Shaping a nanobody against ribosomal protein eL20

The target was eL20, a protein of the large ribosomal subunit, from Candidatus Hadarchaeia. The sequence used may represent just one domain of it.

Target sequence: MQIYRISGWFKQGLFKQKFRREVVALSKEQALERVYSLLGSRHGISRNRIHIEEVVEINPEEVTDPRVLAMLE

The binder was a nanobody of 119 residues, numbered sequentially along the chain rather than by an antibody convention.

Starting nanobody: QVKLEESGGGLVQAGRSLRLSCAASEHFSSIALMGWFRQAPGKERESVAVIYLRIGSTSYADSVKGRFTISRDNAKKTLYLQMNSLKPEDTAVYYCAAIVKGPRLYYSWGQGTQVTVSS

Folding the sequences together gives this model.
């Protein structure tokens, strides 16, 4: 049960959309799967159009994403 | 600070079962989530199972799905890992861990308990 910060970009229309998400996951691979699923669900984009730039394990004290903070309440 | 103490490790033959316990020093209302990690010699530590204590949702590593079950007893402030159909590959030091609630979230870790599965 680690916390991962994942950042990257995807094209939507004419512009690159940057993203940065924090997720709780059992592995780096599971964390990536959750981010792909989230972006696909929210933006209707396929995995091959999502470009991951960074995957970092962070300490719990570094969490800033309100969705993760709410889940850990 | 929340303290965690593991117990229940030992030597066991392949195909048999073992139950690990993790006693917490605080009521589970102080804890956001708990889980089990393991580390085999020469390998990186890996997450095995997690439980979100407020909602009871669980998740498992693929390598243990269907064989291991995480559970808790709120009254005893104790987390469990039921390990069935054990394999030599399950040999590791098993750690209990928690992400503790507060103004700042933090990890608390147990000291670890050895599980050895002989063929």
């Amino acid at each position: 049960m680690q916390i991962y910060r994942i950042s990257g970009w995807f094209k939507q229309g004419l512009f690159k959309q940057k993203f940065r998400r924090e997720v709780v996951a059992l592995s780096k691979e599971q964390a990536l799967e959750r981010v792909y699923s989230l972006l696909g669900s929210r933006h209707g984009i396929s995995r091959n159009r999502i470009h991951i730039e960074e995957v970092v394990e962070i300490n719990p004290e570094e969490v800033t994403d309100p969705r993760v903070l709410a889940m850990l309440e | 600070q929340v303290k965690l103490e593991e117990s229940g490790g030992g030597l066991v033959q392949a195909g048999r079962s073992l139950r690990l316990s993790c006693a917490a020093s605080e009521h589970f209302s102080s804890i956001a989530l708990m889980g089990w990690f393991r580390q085999a010699p020469g390998k990186e530590r890996e997450s095995v199972a997690v439980i979100y204590l407020r909602i009871g949702s669980t998740s498992y590593a693929d390598s243990v799905k269907g064989r291991f079950t995480i559970s808790r007893d709120n009254a005893k402030k104790t987390l469990y890992l039921q390990m069935n159909s054990l394999k030599p590959e399950d040999t590791a030091v098993y750690y209990c861990a928690a992400i503790v609630k507060g103004p700042r979230l933090y990890y608390s870790w147990g000291q670890g308990t050895q599980v050895t599965v002989s063929s």

The site brought together the two ends of the target chain. On one side lay Met1, Gln2 and Ile3, with the strand residues Val24 and Leu26. On the other lay Pro60, Glu61 and the largely helical stretch from Leu69 to Glu73. Each effect reported here rests on a computer's assessment of a predicted interface, so neither structures nor outcomes were measured. Every round edited the current lead, initially the starting nanobody, and was compared with it.

The first round tried Y107K in CDR3. The binder's Tyr107 had hydrogen-bonded to the backbone of the target's Met1 and rested against Pro60. The variant was a poorer predicted binder and was set aside. No reliable pose emerged, but a flexible, charged lysine was probably a weak substitute for a ring that both covered proline and held a polar group in place.

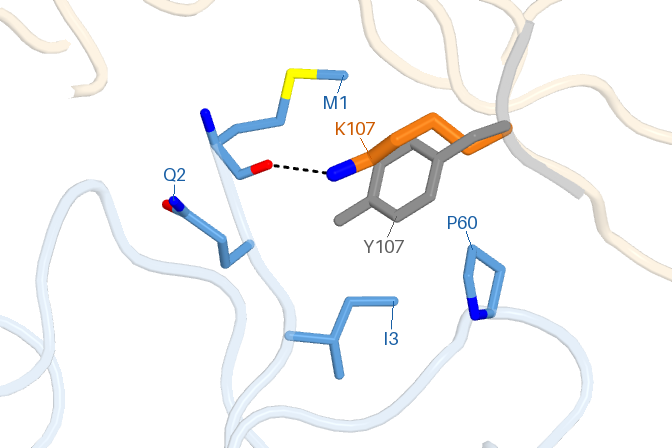
Y107K beside target Met1, Gln2, Ile3 and Pro60, with the old side chain gray, the new one orange and target residues blue. Each close-up shows one of several predicted models, with close polar atoms joined by dashes; some don't hold up in repeat predictions, and the text doesn't count them.

Round two made Y107F, removing only the hydroxyl from that same tyrosine between Met1 and Pro60. This was expected to hurt a great deal. Again the binder could not be placed with confidence. The ring alone seemed insufficient, which pointed to the hydrogen bond, though it left unexplained why lysine had cost less.

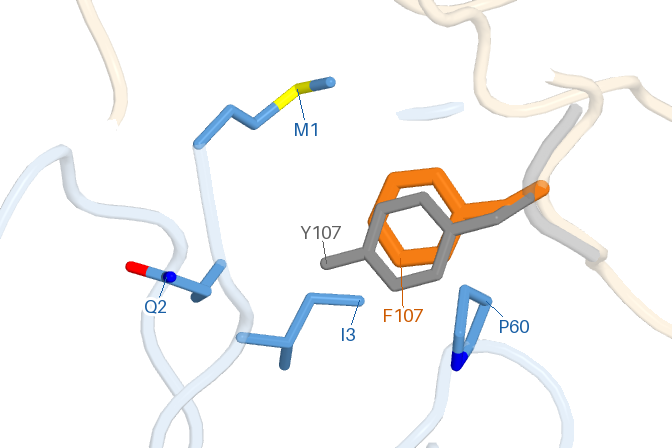
Y107F with target Met1, Gln2, Ile3 and Pro60.

Round three moved to CDR1 with A32L, where the binder's alanine had sat against the target's Leu72. The result was a much poorer predicted binder, with no dependable pose. Leucine often pairs well with leucine, but a space already filled by a methyl group may have had no room for it.

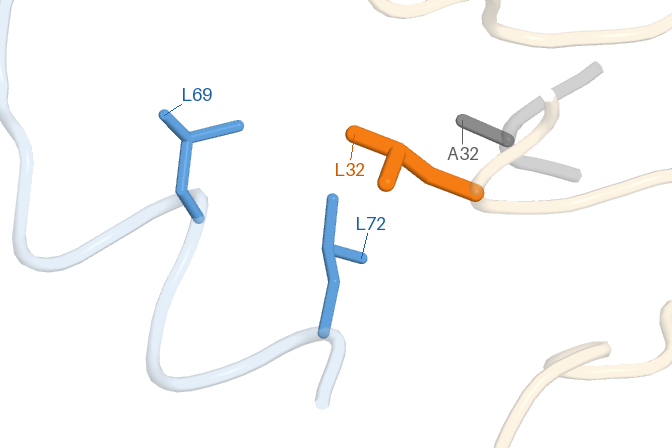
A32L near target Leu69 and Leu72.

Next came G35R, also in CDR1, at a glycine that had only grazed the target's Met1. Predicted binding fell sharply, and the complex had no well-defined arrangement. A long, charged side chain probably crowded the place where Met1 settled against the nanobody.

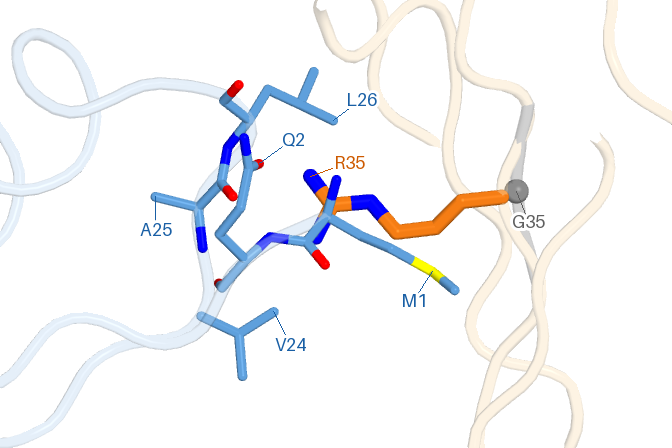
G35R, laid onto the earlier design's pose, with target Met1, Gln2, Val24, Ala25 and Leu26.

Round five combined Y52N/L105R. Tyr52 in CDR2 had leaned on the target's Met71, while Leu105 in CDR3 had covered Pro60 and formed a backbone-to-backbone hydrogen bond with Glu61. Together the edits were expected to hurt badly, and they were dropped. No trustworthy pose was found. Both replaced a largely nonpolar contact with a more polar side chain, but the blame could not be divided.

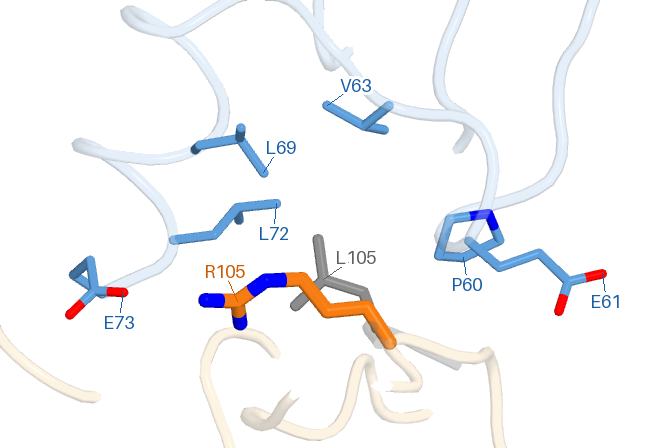
L105R, laid onto the earlier design's pose, with target Pro60, Glu61, Val63, Leu69, Leu72 and Glu73.

Round six paired R54F/Y106K. Arg54 in CDR2 had brushed the target's Ala70, Met71 and Glu73, and Tyr106 in CDR3 had lightly met Pro60. Predicted binding was essentially unchanged, and the current lead stayed. The nanobody took a different pose, in which neither new residue kept a steady contact with the target. The tie therefore said little about what these positions needed in the original pose.

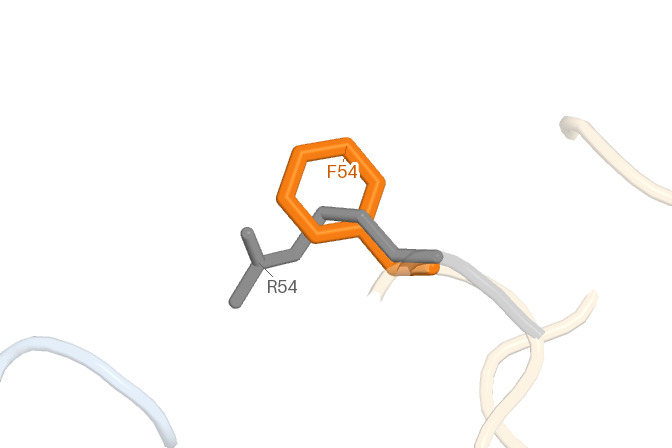
R54F, with the old binder laid onto the new pose and no target residue near enough to draw.

Round seven took R54F alone, replacing the arginine at the edge of Ala70, Met71 and Glu73. This was a far poorer predicted binder, and its pose was uncertain. Arginine may have suited the acidic end of the target, offering a charge and hydrogen-bond donors that phenylalanine lacked. Adding Y106K had offset the loss, but in another pose and for no reason the contacts revealed.

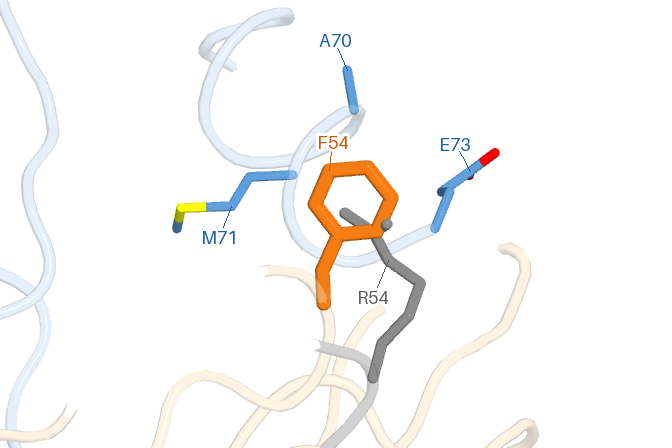
R54F with target Ala70, Met71 and Glu73.

In round eight the edit was V50G in CDR2, where valine had pressed against the target's Met1 and Leu26. It gave a better predicted binder, which became the current lead. Glycine hardly reached either residue, but the binder's Tyr52 gained contacts with Met1 and Val24. Meanwhile Leu33 lost touch with the target's Leu72, and Ser47 lost its hydrogen bond to Gln2. Removing the valine probably let the target settle differently around Met1, a reminder that a side chain can make contacts and still be in the way.

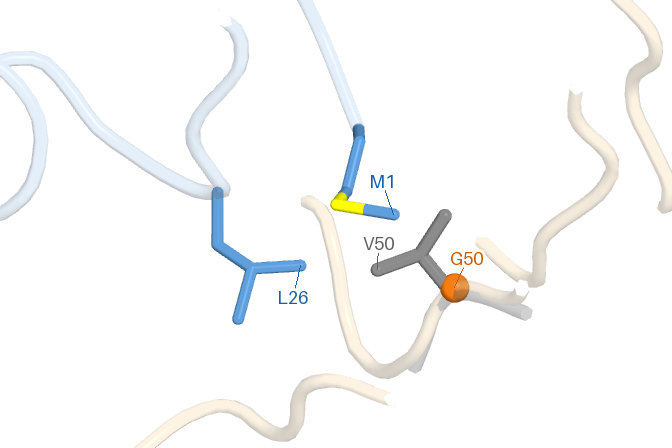
V50G with target Met1 and Leu26.

Round nine tried G35S, at a glycine that now had no steady contact with the target. The edit was expected to help, and it joined V50G in the current lead. Ser35 hydrogen-bonded to the backbone of Met1, although the binder's Tyr52 gave up its contact with Val24. Serine was apparently small enough to fit where arginine had not, while giving a backbone polar group a partner.

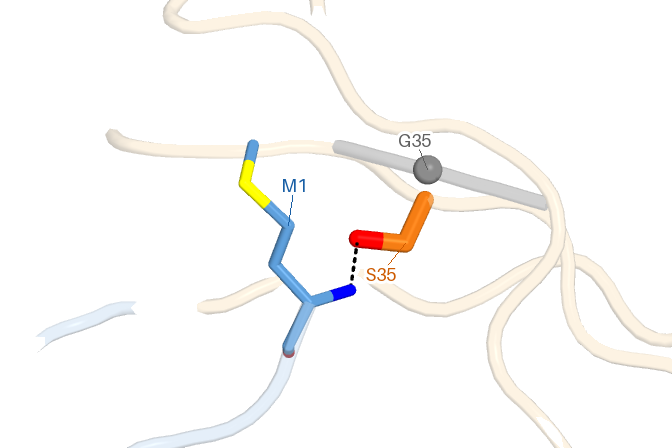
G35S beside target Met1.

Round ten returned to the alanine facing the target's Leu72, with A32T. The variant was a poorer predicted binder and was not kept. Thr32 preserved the contact and added a hydrogen bond to the Leu72 backbone, but the binder's Lys101 came away from Glu73. As with leucine, extra bulk here seemed unwelcome, and a new hydrogen bond did not make up for it.

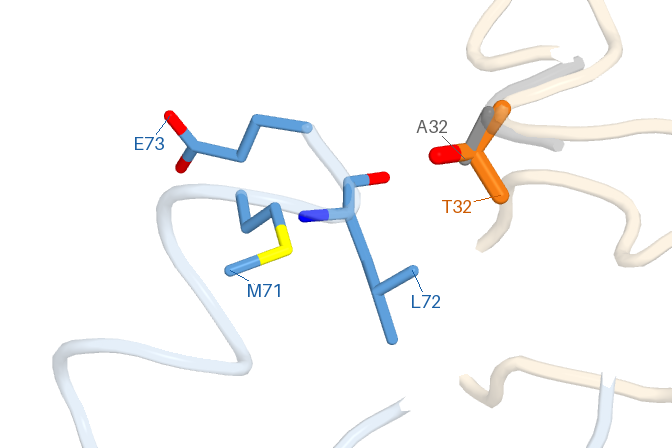
A32T with target Met71, Leu72 and Glu73.

Round eleven changed the neighboring CDR1 residue with L33R. The leucine had lain against the target's Met1. A large loss in predicted binding followed, with no convincing pose. The likely cause was a charged group placed where methionine needed a nonpolar surface.

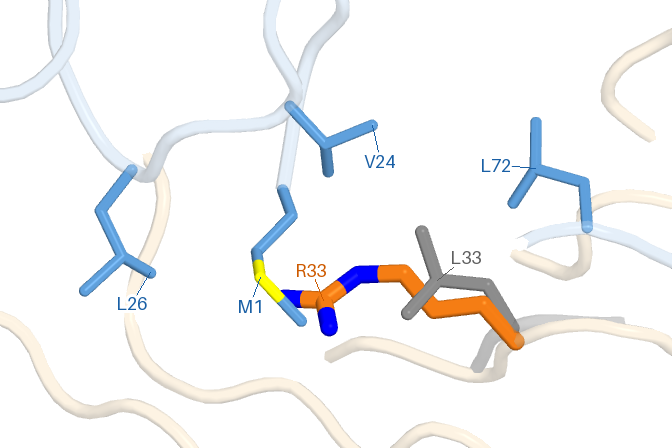
L33R, laid onto the earlier design's pose, with target Met1, Val24, Leu26 and Leu72.

Round twelve made Y106F, at the tyrosine that only skimmed the target's Pro60. This was expected to hurt considerably. Phe106 skimmed Pro60 just as before. Elsewhere the binder's Arg104 regained a salt bridge with Glu61, present in the starting design, while Ile99 lost its contact with Ile3. A shift of CDR3 was possible, but the contacts did not explain so large an effect.

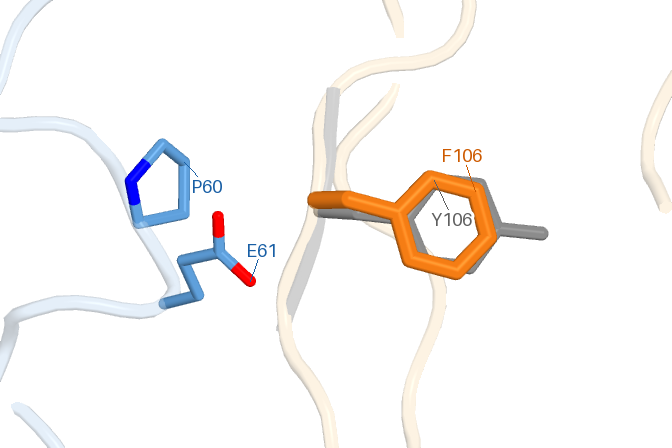
Y106F with target Pro60 and Glu61.

Round thirteen tested L105I. In the current lead, Leu105 touched the target's Pro60 and Leu72 and kept its backbone hydrogen bond with Glu61. The isomer was a poorer predicted binder. Ile105 held both nonpolar contacts but not the bond to Glu61, and the binder's Arg54 lost a hydrogen bond to the Glu73 backbone. New contacts from Tyr52 to Val24 and from Ile99 to Leu72 did not compensate. Branching next to the backbone may have disturbed the loop's fit.

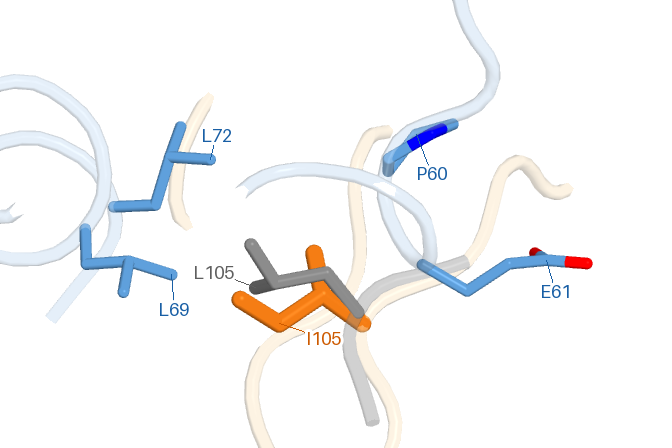
L105I with target Pro60, Glu61, Leu69 and Leu72.

Round fourteen introduced G50P, where the glycine made only faint contact with the target's Met1. Predicted binding was much weaker, and the pose could not be established. Proline probably refilled the space that valine had vacated, and it may also have strained the strand by removing a backbone hydrogen-bond donor.

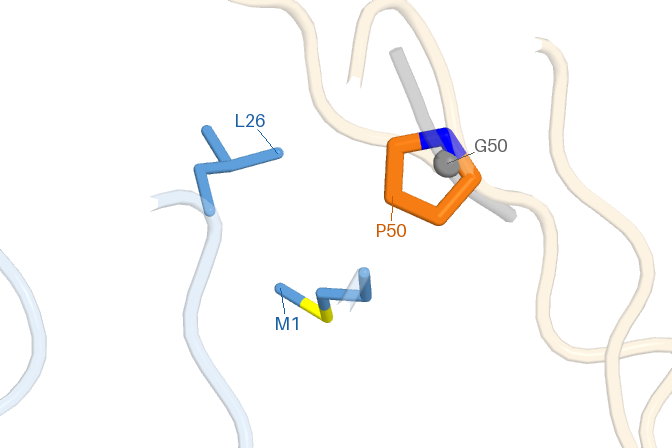
G50P with target Met1 and Leu26.

Round fifteen combined Y106F/Y107H. Tyr106 had grazed the target's Pro60, while Tyr107 had rested on it and bonded to the Met1 backbone. The pair made a far poorer predicted binder. Both new rings kept those Pro60 contacts, but His107 formed no bond to Met1. The binder's Tyr52 picked up Leu72, and Leu105 picked up Leu69. Histidine may have been too short to reach, but Y106F had been very damaging alone, so the histidine's share was unclear.

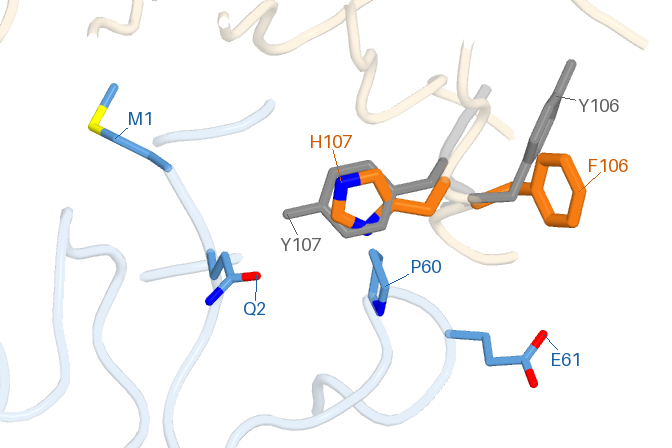
Y106F/Y107H with target Met1, Gln2, Pro60 and Glu61.

Round sixteen made Y52H, at the tyrosine now lying against the target's Met1 and Met71. The edit was expected to hurt, and the current lead stood. His52 hydrogen-bonded to the Met71 backbone but no longer packed against either methionine. A broad nonpolar face seemed more useful here than a polar bond, a reading that also fitted the earlier variant containing asparagine.

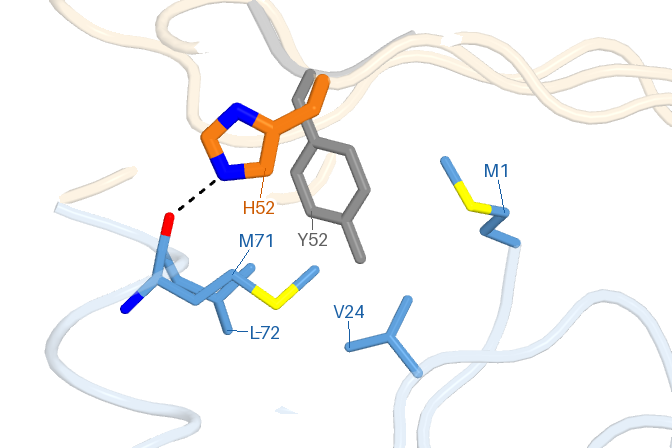
Y52H with target Met1, Val24, Met71 and Leu72.

Round seventeen joined Y52F/L105R. Tyr52 had contacted the two target methionines, and Leu105 had met Pro60 and Leu72 while bonding to the Glu61 backbone. This was a better predicted binder, and it became the current lead. Phe52 kept both methionines and added Val24. Arg105 still lay along Pro60 and Leu72, but its hydrogen bond went to the backbone of Pro60 instead of Glu61. The binder also gained a hydrogen bond from Arg54 to the Ala70 backbone, a contact from Ile99 to Leu72 and the salt bridge from Arg104 to Glu61.

Phenylalanine plausibly suited the nonpolar cluster, while arginine offered both a hydrocarbon stem and a polar tip. Neither edit was tested alone, so neither could take the credit. L105R had also appeared in the much poorer predicted binder of round five, but with a different partner and on an earlier lead.

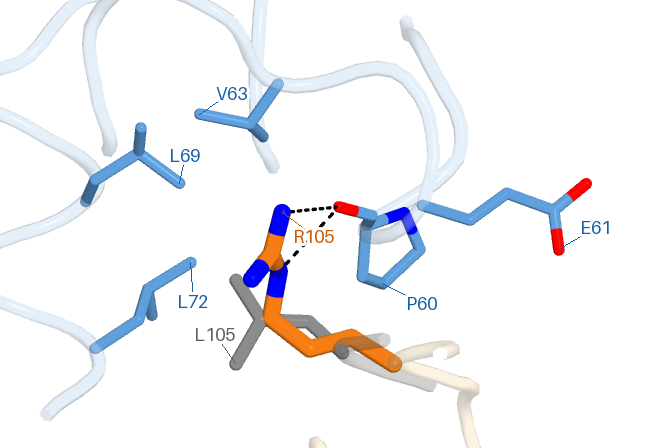
L105R with target Pro60, Glu61, Val63, Leu69 and Leu72.

That design, carrying G35S/V50G/Y52F/L105R, was the best overall. It was a far better predicted binder than the start, and its interface was modelled with confidence.

Final nanobody: QVKLEESGGGLVQAGRSLRLSCAASEHFSSIALMSWFRQAPGKERESVAGIFLRIGSTSYADSVKGRFTISRDNAKKTLYLQMNSLKPEDTAVYYCAAIVKGPRRYYSWGQGTQVTVSS

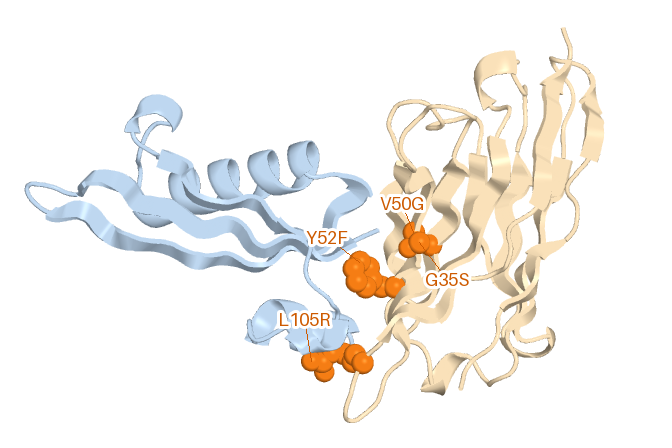
The whole final complex, with the target pale blue, the binder pale orange and side chains that differ from the start as orange spheres.

What the predictions favored, above all, was a close-fitting seat for the target's Met1. The binder's Leu33, Phe37, Phe52 and Ser59 surrounded it, while Ser35, Ser47 and Tyr107 hydrogen-bonded to its backbone. That called for a nonpolar side chain at 33, a small hydroxyl at 35, open space at 50, a large nonpolar ring at 52 and tyrosine at 107. Because Met1 began the sequence used, this seat might differ if the natural chain extends further.

Around the target's Pro60 and Leu72, the predictions favored a small Ala32, the nonpolar Ile99 and a side chain at 105 that could lie across both, with arginine serving alongside Phe52. At the acidic rim, the best design placed Arg104 at Glu61 and Lys101 at Glu73, with Arg54 bonding to the backbones of Ala70 and Glu73. The predictions argued against arginine at 33 or 35, extra bulk at 32, valine or proline at 50, smaller polar residues at 52 and isoleucine at 105. They also disfavored swapping Arg54, Tyr106 or Tyr107 singly for phenylalanine, even where the original residue had seemed hardly to meet the target.